# Substitutions in an antibody Fv against FliT

Our starting design is an antibody Fv, made of VH and VL domains, and the model cannot place it on its target with any confidence. That target is the flagellar protein FliT from Burkholderiaceae. Every structure and binding effect here is inferred by computation, not observed in an experiment.

Target: MNSRELAASLLTLSLSIERAALEADWLEAARLGEERSPLLMLLTADADDETRDIARRIQAINESVLTMAAIGKDELQTEYRVAMSRTNATKEYHRIAML

Starting design: VH: EVQLQESGPGLVQPSQSLSITCTVSGFSLTSYVVHWVRQSPGKGLEWLGVIYINGVTEYNAAFISRLSISKDNSKSQVFFKMNSLQTNDTAIYFCVRGRSRGNTMDYWGQGTLVTVSA VL: DVLMTQTPLSLPVSLGDQASISCRSSQTLLDEYGYTVLEWYLQKPGQSPKLLIYKVSNRFSGVPDRFSGSGSGTDFTLKISRVEAADLGVYYCFQRTFKTKTFGGGTKLEIK

The predicted pose of the binder on its target:
């Protein structure tokens, strides 16, 4: 998978996570996050402008999803927030434990 | 314990507006989405729209010009408004909870009959 | 818009029979991530619809294992292995794979 294909896959997964969160499907959001996380590890610092733009879009999506997770106190929203709050740039997609 | 209850006008005249309030209990509107669905003898079930946990809405394209959905999270109420009713809008209107764990539209209200008649 | 076509419109059965209900979409139910969100609902007389199957083949909590869903692409099937009186009513498929969400026209399962 080349860098452009990787960035496109990451954006697709991120949009899916946002859609799942919109629909309050936090188990699916977490599952997709687990799929996305290893692909994020492959991004390089010397990416082209298109890849950097996609990364900025992914960041905005992550912020939107975390805002939706923070709105409620449902057990799954709380678990999602806790898992995401333990991540930095490379850890922000830390795997949510499945129950 | 999860309940949704629709409260509507029963009878509406053509060209008037319909307002229905869905009152929910046993769950929070900050954790679940609410769909609106209607059922008529001629068309069966029709999905009308949804309000997401953050208040963003999506509407069926056939209704988007005359449908508005809103909510008040603190009152546990969802509000449905549809303008310019005609006789073919006669139907049972449902509010329906939607959410996670791979389930959607898992709890339905009992429905409220709206009759559009001159 | 995605059109969902159910067949048959009416399915007369004897108790204990197997029943099979078809739902066909006007386009492949595959989102940009490779997922299909297709659901089945049962509406018994005088009641609100109830969820039976989600994500094509997963039974909702409390749904007996005689109900099974299958399919992919444009063709989806609900099967009931041994029909009981409690299974009578109108069955609807519903797709929410896309932003636009659509029901099938319904299939009435009734006694011969």
């Amino acid at each position: 998978m080349n860098s452009r294909e990787l960035a496109a896959s990451l954006l697709t997964l991120s949009l899916s996570i946002e859609r799942a969160a919109l629909e309050a499907d936090w188990l699916e959001a977490a599952r997709l996050g687990e799929e996305r996380s290893p692909l994020l590890m492959l991004l390089t610092a010397d990416a082209d402008d298109e890849t950097r733009d996609i990364a900025r879009r992914i960041q905005a999506i992550n912020e939107s999803v975390l805002t939706m997770a923070a709105i409620g106190k449902d057990e799954l929203q709380t678990e999602y927030r806790v898992a995401m709050s333990r991540t930095n740039a490379t850890k922000e997609y830390h795997r949510i434990a499945m129950l | 314990e999860v309940q949704l209850q629709e409260s509507g006008p029963g009878l509406v005249q053509p060209s008037q507006s319909l307002s229905i309030t869905c009152t929910v209990s046993g769950f929070s509107l900050t954790s679940y989405v609410v769909h609106w669905v209607r059922q008529s003898p001629g068309k069966g079930l029709e999905w009308l729209g949804v309000i997401y946990i953050n208040g963003v809405t999506e509407y069926n394209a056939a209704f988007i010009s005359r449908l508005s959905i809103s909510k008040d999270n603190s009152k546990s109420q969802v509000f449905f408004k549809m303008n310019s009713l005609q006789t073919n809008d006669t139907a049972i209107y449902f509010c329906v909870r939607g959410r996670s764990r791979g389930n959607t539209m898992d709890y339905w209200g009992q429905g409220t009959l709206v009759t559009v008649s001159a | 818009d995605v059109l969902m076509t159910q067949t048959p419109l009416s399915l007369p059965v004897s108790l204990g029979d197997q029943a099979s209900i078809s739902c066909r979409s006007s386009q492949t139910l595959l989102d940009e991530y490779g997922y299909t969100v297709l659901e089945w609902y049962l509406q018994k007389p005088g009641q609100s619809p109830k969820l039976l199957i989600y994500k094509v083949s997963n039974r909702f909590s409390g749904v007996p294992d005689r109900f099974s869903g299958s399919g992919s692409g444009t063709d989806f099937t609900l099967k009931i292995s041994r029909v009981e009186a409690a299974d009578l009513g109108v069955y609807y498929c519903f797709q929410r794979t896309f932003k636009t969400k659509t029901f099938g026209g319904g299939t009435k399962l009734e006694i011969k």

Numbering runs sequentially along each chain rather than by an antibody scheme. Binder residues carry the prefix VH or VL, and unprefixed residues belong to FliT. Each mutant is built on, and compared with, the best design so far: the incumbent.

## VH Y52F

VH Tyr52, in CDR-H2, has no contacts we can trust yet. Does Y52F, which removes its hydroxyl, give FliT a stronger partner?

Result: Yes, a stronger predicted partner, and it becomes the incumbent. VH Phe52 rests against Leu22 and Glu23. A plain ring probably suits the leucine and the glutamate's carbon stem, with no hydroxyl to strip of water.

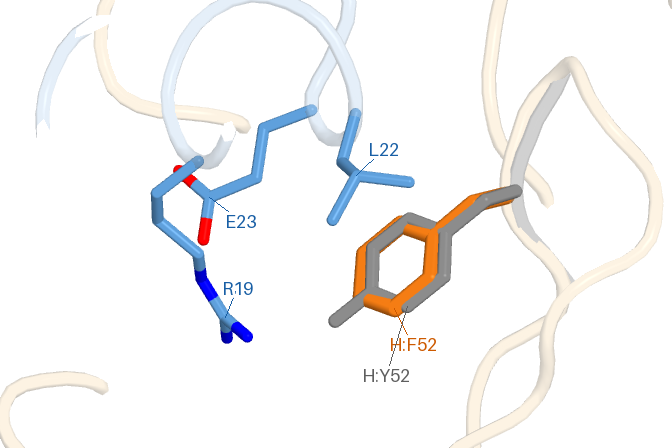
VH Y52F beside Arg19, Leu22 and Glu23, with the old side chain gray, the new one orange and target residues blue. Only one of the repeated predictions is pictured each time, with dashes for its possible hydrogen bonds; only those that persist from model to model count as bonds in the text.

## VH I53L

Next door, VH Ile53 lies against Met68. With I53L, does the binder become less sticky?

Result: No, it is predicted to be about equally sticky, and the incumbent stays. VH Leu53 meets Ala24 and Trp26 instead, while VH Ser100 loses Asp25. One hydrophobic contact seems to substitute for another.

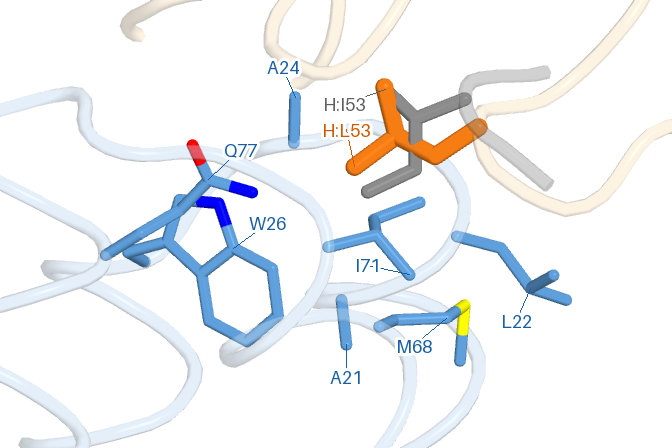
VH I53L among target residues including Ala24, Trp26 and Met68.

## VH V33N+N54F+N103K

VH Val33 in CDR-H1 and VH Asn103 in CDR-H3 both touch Glu23, and VH Asn54 touches Met68. Is the effect of V33N+N54F+N103K on affinity positive, negative or null?

Result: Strongly negative in the prediction. The model no longer settles on a placement. A polar group replacing valine, a bulky ring or a long lysine could each disturb the fit, and we cannot separate them.

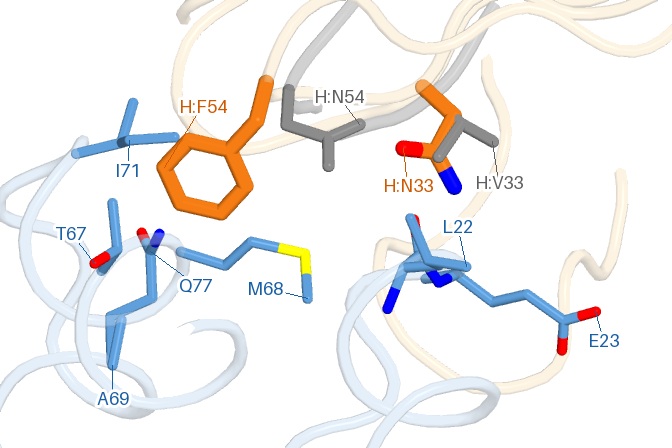
VH N54F and V33N laid onto the earlier design's pose, near Leu22, Glu23 and Met68.

## VH N103D

Now VH Asn103, which lies against Glu23, changes alone. Where does N103D land relative to the incumbent?

Result: Below it in predicted binding. VH Asp103 keeps no stable contact with FliT. Aspartate has nearly the shape of asparagine, so repulsion from Glu23 is the likely cause.

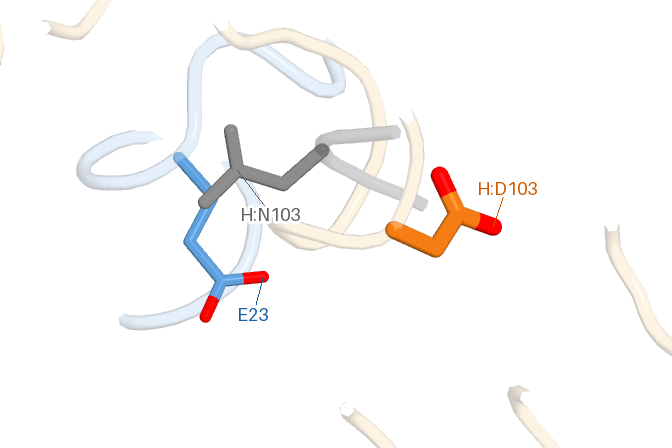
VH N103D near Glu23.

## VH T30S+S100R

VH Thr30, in CDR-H1, touches Ile71 and hydrogen-bonds through its backbone to Gln77. VH Ser100, in CDR-H3, touches Asp25. Should we expect T30S+S100R to leave binding intact, or change it?

Result: Change it, for the better by prediction, and both substitutions carry forward. VH Ser30 keeps the threonine's contacts. VH Arg100 lies along Ala24 and Leu76 and forms a salt bridge with Asp74, although VH Ser31 loses its packing against Asp74 and VL Tyr35 its hydrogen bond to Arg31. A long, positive side chain plausibly suits this partly greasy, partly acidic patch, but the gain belongs to the pair.

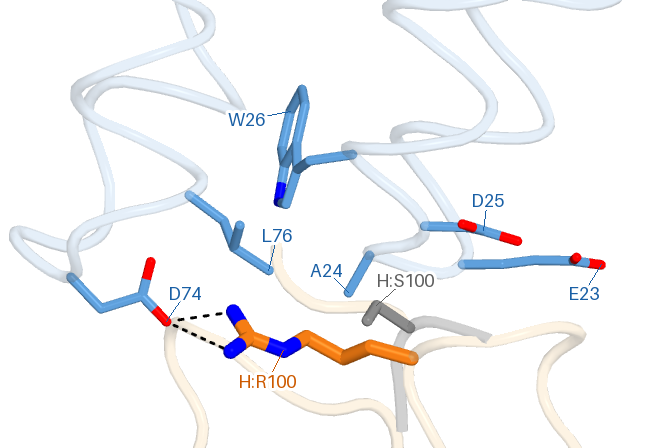
VH S100R with target residues including Ala24, Asp25, Asp74 and Leu76.

## VH R100L+R101Q+N103R

In CDR-H3, VH Arg100 holds Ala24, Leu76 and Asp74, VH Arg101 grazes Asp25 and Leu27, and VH Asn103 touches Glu23. Does R100L+R101Q+N103R undermine what the incumbent does well?

Result: Yes, it severely undermines predicted binding. The Fv docks differently: VH Leu100 meets Met68 and Ile71, VH Gln101 touches Trp26 and Met68 and hydrogen-bonds to the Ala21 backbone, and VH Arg103 only brushes Leu22. These new contacts apparently cannot replace the old arrangement with its Asp74 salt bridge.

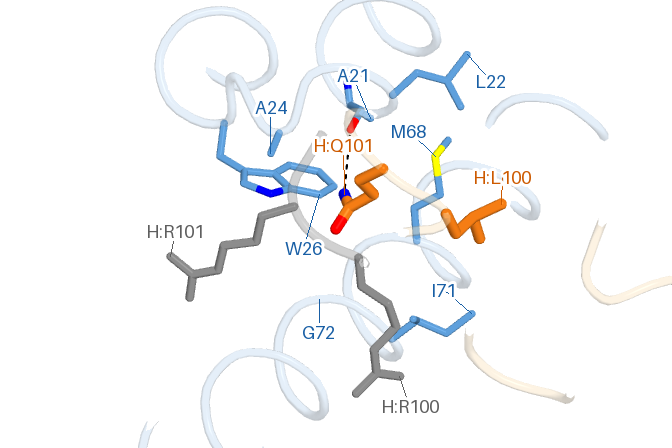
VH R100L and R101Q, with the old binder laid onto the new pose, near Ala21, Trp26, Met68 and Ile71.

## VL Y33I+G34S+Y35G

In CDR-L1, VL Tyr33 touches and hydrogen-bonds to Ser16, VL Gly34 has no lasting contact, and VL Tyr35 skims Arg31. Does Y33I+G34S+Y35G give FliT a stronger partner than the incumbent?

Result: Yes, a stronger one in the model, and all three carry forward. VL Ile33 nestles along the helix at Thr12, Leu15, Ser16 and Arg19, while VL Ser34 and VL Gly35 make no persistent contact. VL Glu32 gains a hydrogen bond to Thr12, and VH Arg101 settles against Leu27. Shedding the large rings may let the loop fit the helix better, though no substitution is tested alone.

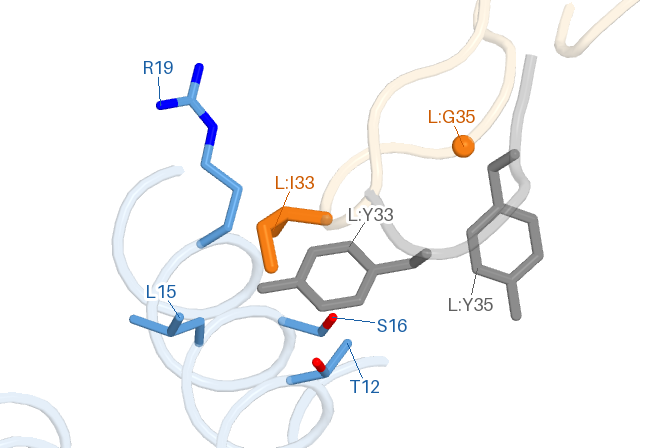
VL Y33I and Y35G, with the old binder laid onto the new pose, beside Thr12, Leu15, Ser16 and Arg19.

## VL R96I

VL Arg96, in CDR-L3, makes only glancing contact with Glu23. With R96I, does the binder become less sticky?

Result: Yes, it is predicted to be less sticky. VL Ile96 has no steady partner. VL Phe98 picks up Arg19, VL Ile33 loses Ser16, and VH Ser31 trades its hydrogen bond to Asp74 for packing. Charges attract at a distance, so the arginine probably offers Glu23 more than its light touch suggests.

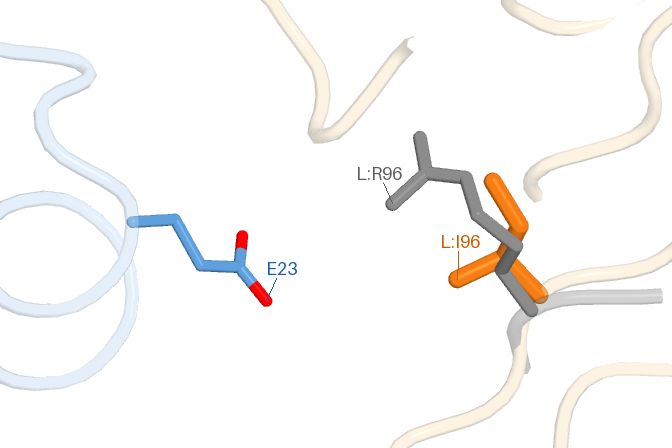
VL R96I near Glu23.

## VH Y32L+R101K+D106V

VH Tyr32 in CDR-H1 and VH Asp106 in CDR-H3 have no regular contact with FliT. VH Arg101 forms a salt bridge with Asp25 and touches Leu27. Is the effect of Y32L+R101K+D106V on affinity positive, negative or null?

Result: Positive, as computed, and this mutant becomes the incumbent. VH Leu32 just reaches Ala24, VH Lys101 only brushes Asp25, and VH Val106 has no stable contact. VH Ser31 now packs against Asp74 and shifts its hydrogen bond to that residue's backbone. VL Ile33 gains a backbone hydrogen bond to Ser16, while VH Arg100 loses Ala24. The substituted residues' own contacts do not explain the gain, which may come from the loops resettling.

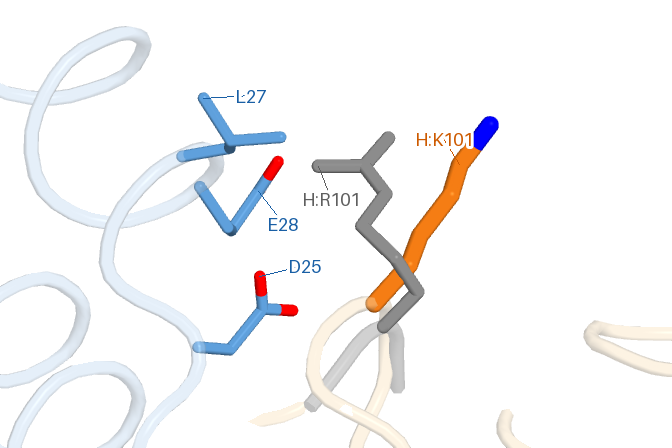
VH R101K near Asp25, Leu27 and Glu28.

## VH F52L

VH Phe52 spans Leu22 and Glu23. Where does F52L land relative to the incumbent?

Result: Below it, the model predicts. VH Leu52 keeps Leu22 but misses Glu23. VH Ile53 gains a backbone-to-backbone hydrogen bond with Leu22, and VH Ser31 loses its bond to the Asp74 backbone. Hydrophobicity alone seems insufficient here, and the ring's breadth probably matters.

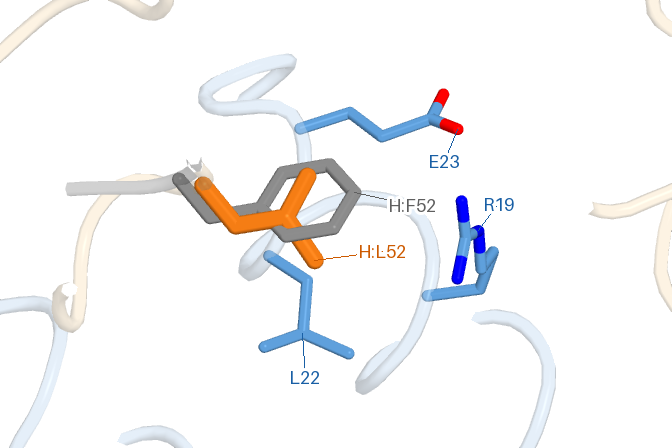
VH F52L beside Arg19, Leu22 and Glu23.

## VH S30F

VH Ser30 sits against Ile71. Should we expect S30F to leave binding intact, or change it?

Result: Leave it essentially intact, by prediction, so the serine stays. VH Phe30 also touches Ile71, and VH Ser31 loses its bond to the Asp74 backbone. The position appears to have room for a ring, but the ring finds no new partner.

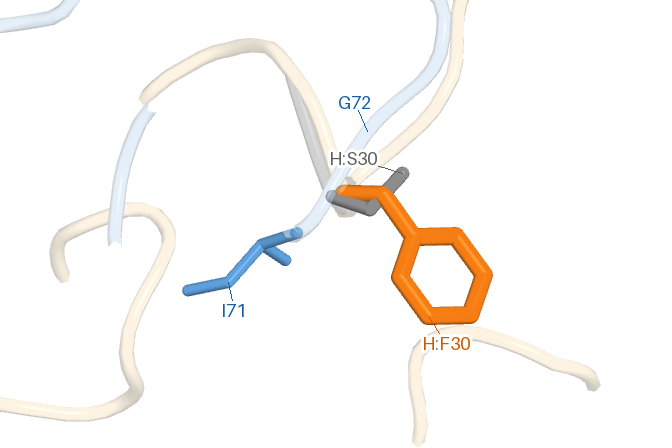
VH S30F next to Ile71 and Gly72.

## VH E58N

VH Glu58, in CDR-H2, forms a salt bridge with Arg19. Does E58N undermine what the incumbent does well?

Result: Yes, it undermines the modelled binding. VH Asn58 no longer holds the target. VL Ile33 gains Leu32 but loses Leu15 and its backbone bond to Ser16, and VH Ser31 loses its bond to the Asp74 backbone. Asparagine, shorter and neutral, presumably cannot secure Arg19.

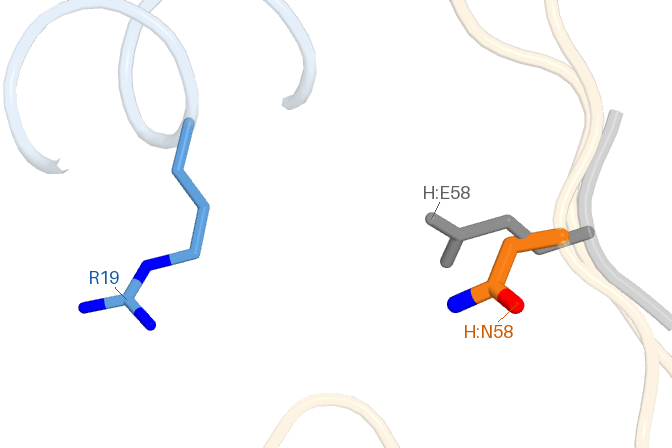
VH E58N near Arg19.

## VH R100L

VH Arg100 lies against Asp74 and Leu76 and pairs its charge with Asp74. Does R100L alone give FliT a stronger partner?

Result: No, a weaker predicted partner. VH Leu100 merely grazes Ala24, Asp74 and Leu76, and VH Ser31 stops packing against Asp74. This isolated change suggests that the arginine's charge and reach matter more than a purely greasy surface.

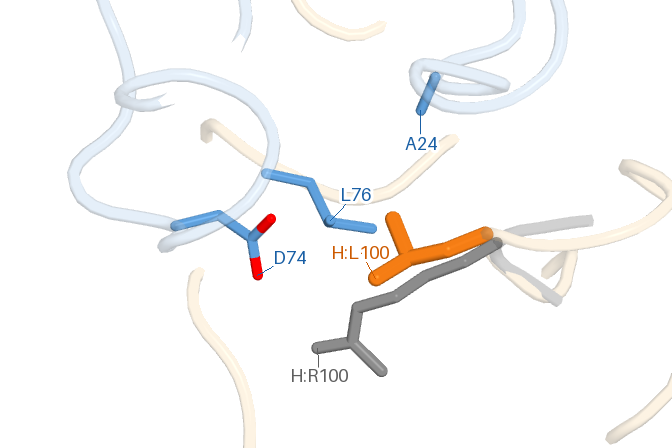
VH R100L near Ala24, Asp74 and Leu76.

## VH F52A+R100N

VH Phe52 covers Leu22 and Glu23, while VH Arg100 engages Asp74 and Leu76. With F52A+R100N, does the binder become less sticky?

Result: Yes, it is predicted to be far less sticky. No reliable docking remains. Leucine at either position is already unfavorable, so losing both ring and charge probably removes two anchors at once.

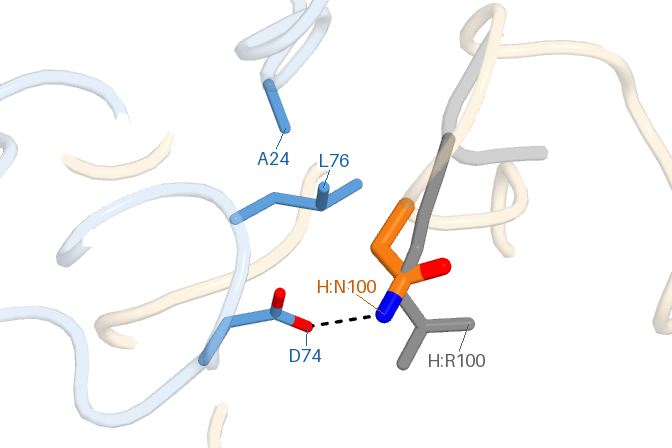
VH R100N with Ala24, Asp74 and Leu76.

## VH S30Y+S31I + VL S34M

VH Ser30 touches Ile71. VH Ser31 packs against Asp74 and hydrogen-bonds to its backbone and to Gln77. VL Ser34 skims Arg19. Is the effect of VH S30Y+S31I + VL S34M on affinity positive, negative or null?

Result: Negative in the prediction, so the incumbent stands. VH Tyr30 only brushes Ile71 and Gly72, and VH Ile31 rests on Gly72 and Leu76 without the serine's hydrogen bonds. VL Met34 leans on Arg19, while VL Ile33 loses its backbone bond to Ser16. The missing hydroxyl at VH 31 is a reasonable suspect, but the substitutions cannot be judged separately.

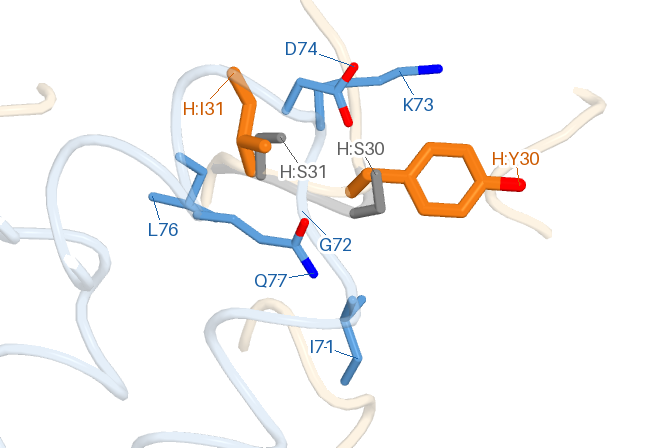
VH S31I and S30Y among target residues including Ile71, Gly72, Asp74, Leu76 and Gln77.

## The final design and what FliT asks of a binder

The best design overall carries VH T30S+Y32L+Y52F+S100R+R101K+D106V and VL Y33I+G34S+Y35G. It is predicted to bind far better than the start, with a confidently modelled interface.

Final design: VH: EVQLQESGPGLVQPSQSLSITCTVSGFSLSSLVVHWVRQSPGKGLEWLGVIFINGVTEYNAAFISRLSISKDNSKSQVFFKMNSLQTNDTAIYFCVRGRRKGNTMVYWGQGTLVTVSA VL: DVLMTQTPLSLPVSLGDQASISCRSSQTLLDEISGTVLEWYLQKPGQSPKLLIYKVSNRFSGVPDRFSGSGSGTDFTLKISRVEAADLGVYYCFQRTFKTKTFGGGTKLEIK

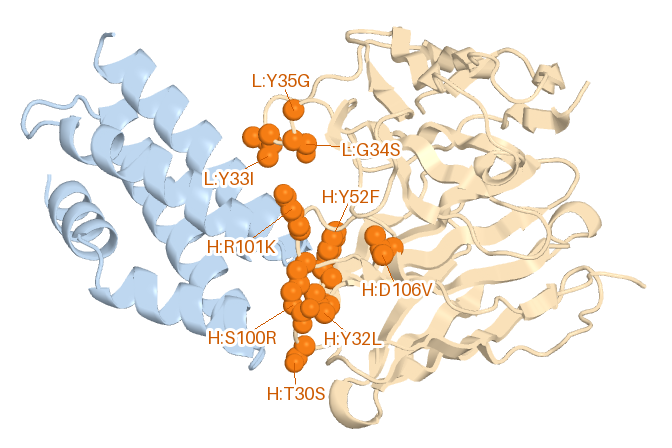
The whole final complex, with FliT pale blue, the binder pale orange and side chains that differ from the start as orange spheres.

The predictions favor matched charges around a nonpolar contact. They prefer phenylalanine at VH 52, over Leu22 and Glu23, to tyrosine or leucine. They favor a long positive side chain at VH 100 for Asp74, an acid at VH 58 for Arg19, and arginine at VL 96, which forms a salt bridge with Glu23 in the final model.

Some supporting contacts are never tested singly. A small hydroxyl side chain at VH 31 bonds to Asp74 and Gln77, a branched hydrophobe at VL 33 fits the helix from Thr12 to Arg19, and VH Val33 touches Glu23. VH 30 and VH 53 are more forgiving, accepting phenylalanine and leucine respectively with no clear predicted change.

The predictions argue against an acid at VH 103 beside Glu23, against shrinking the ring at VH 52, and against replacing the charges at VH 58, VH 100 or VL 96 with neutral side chains.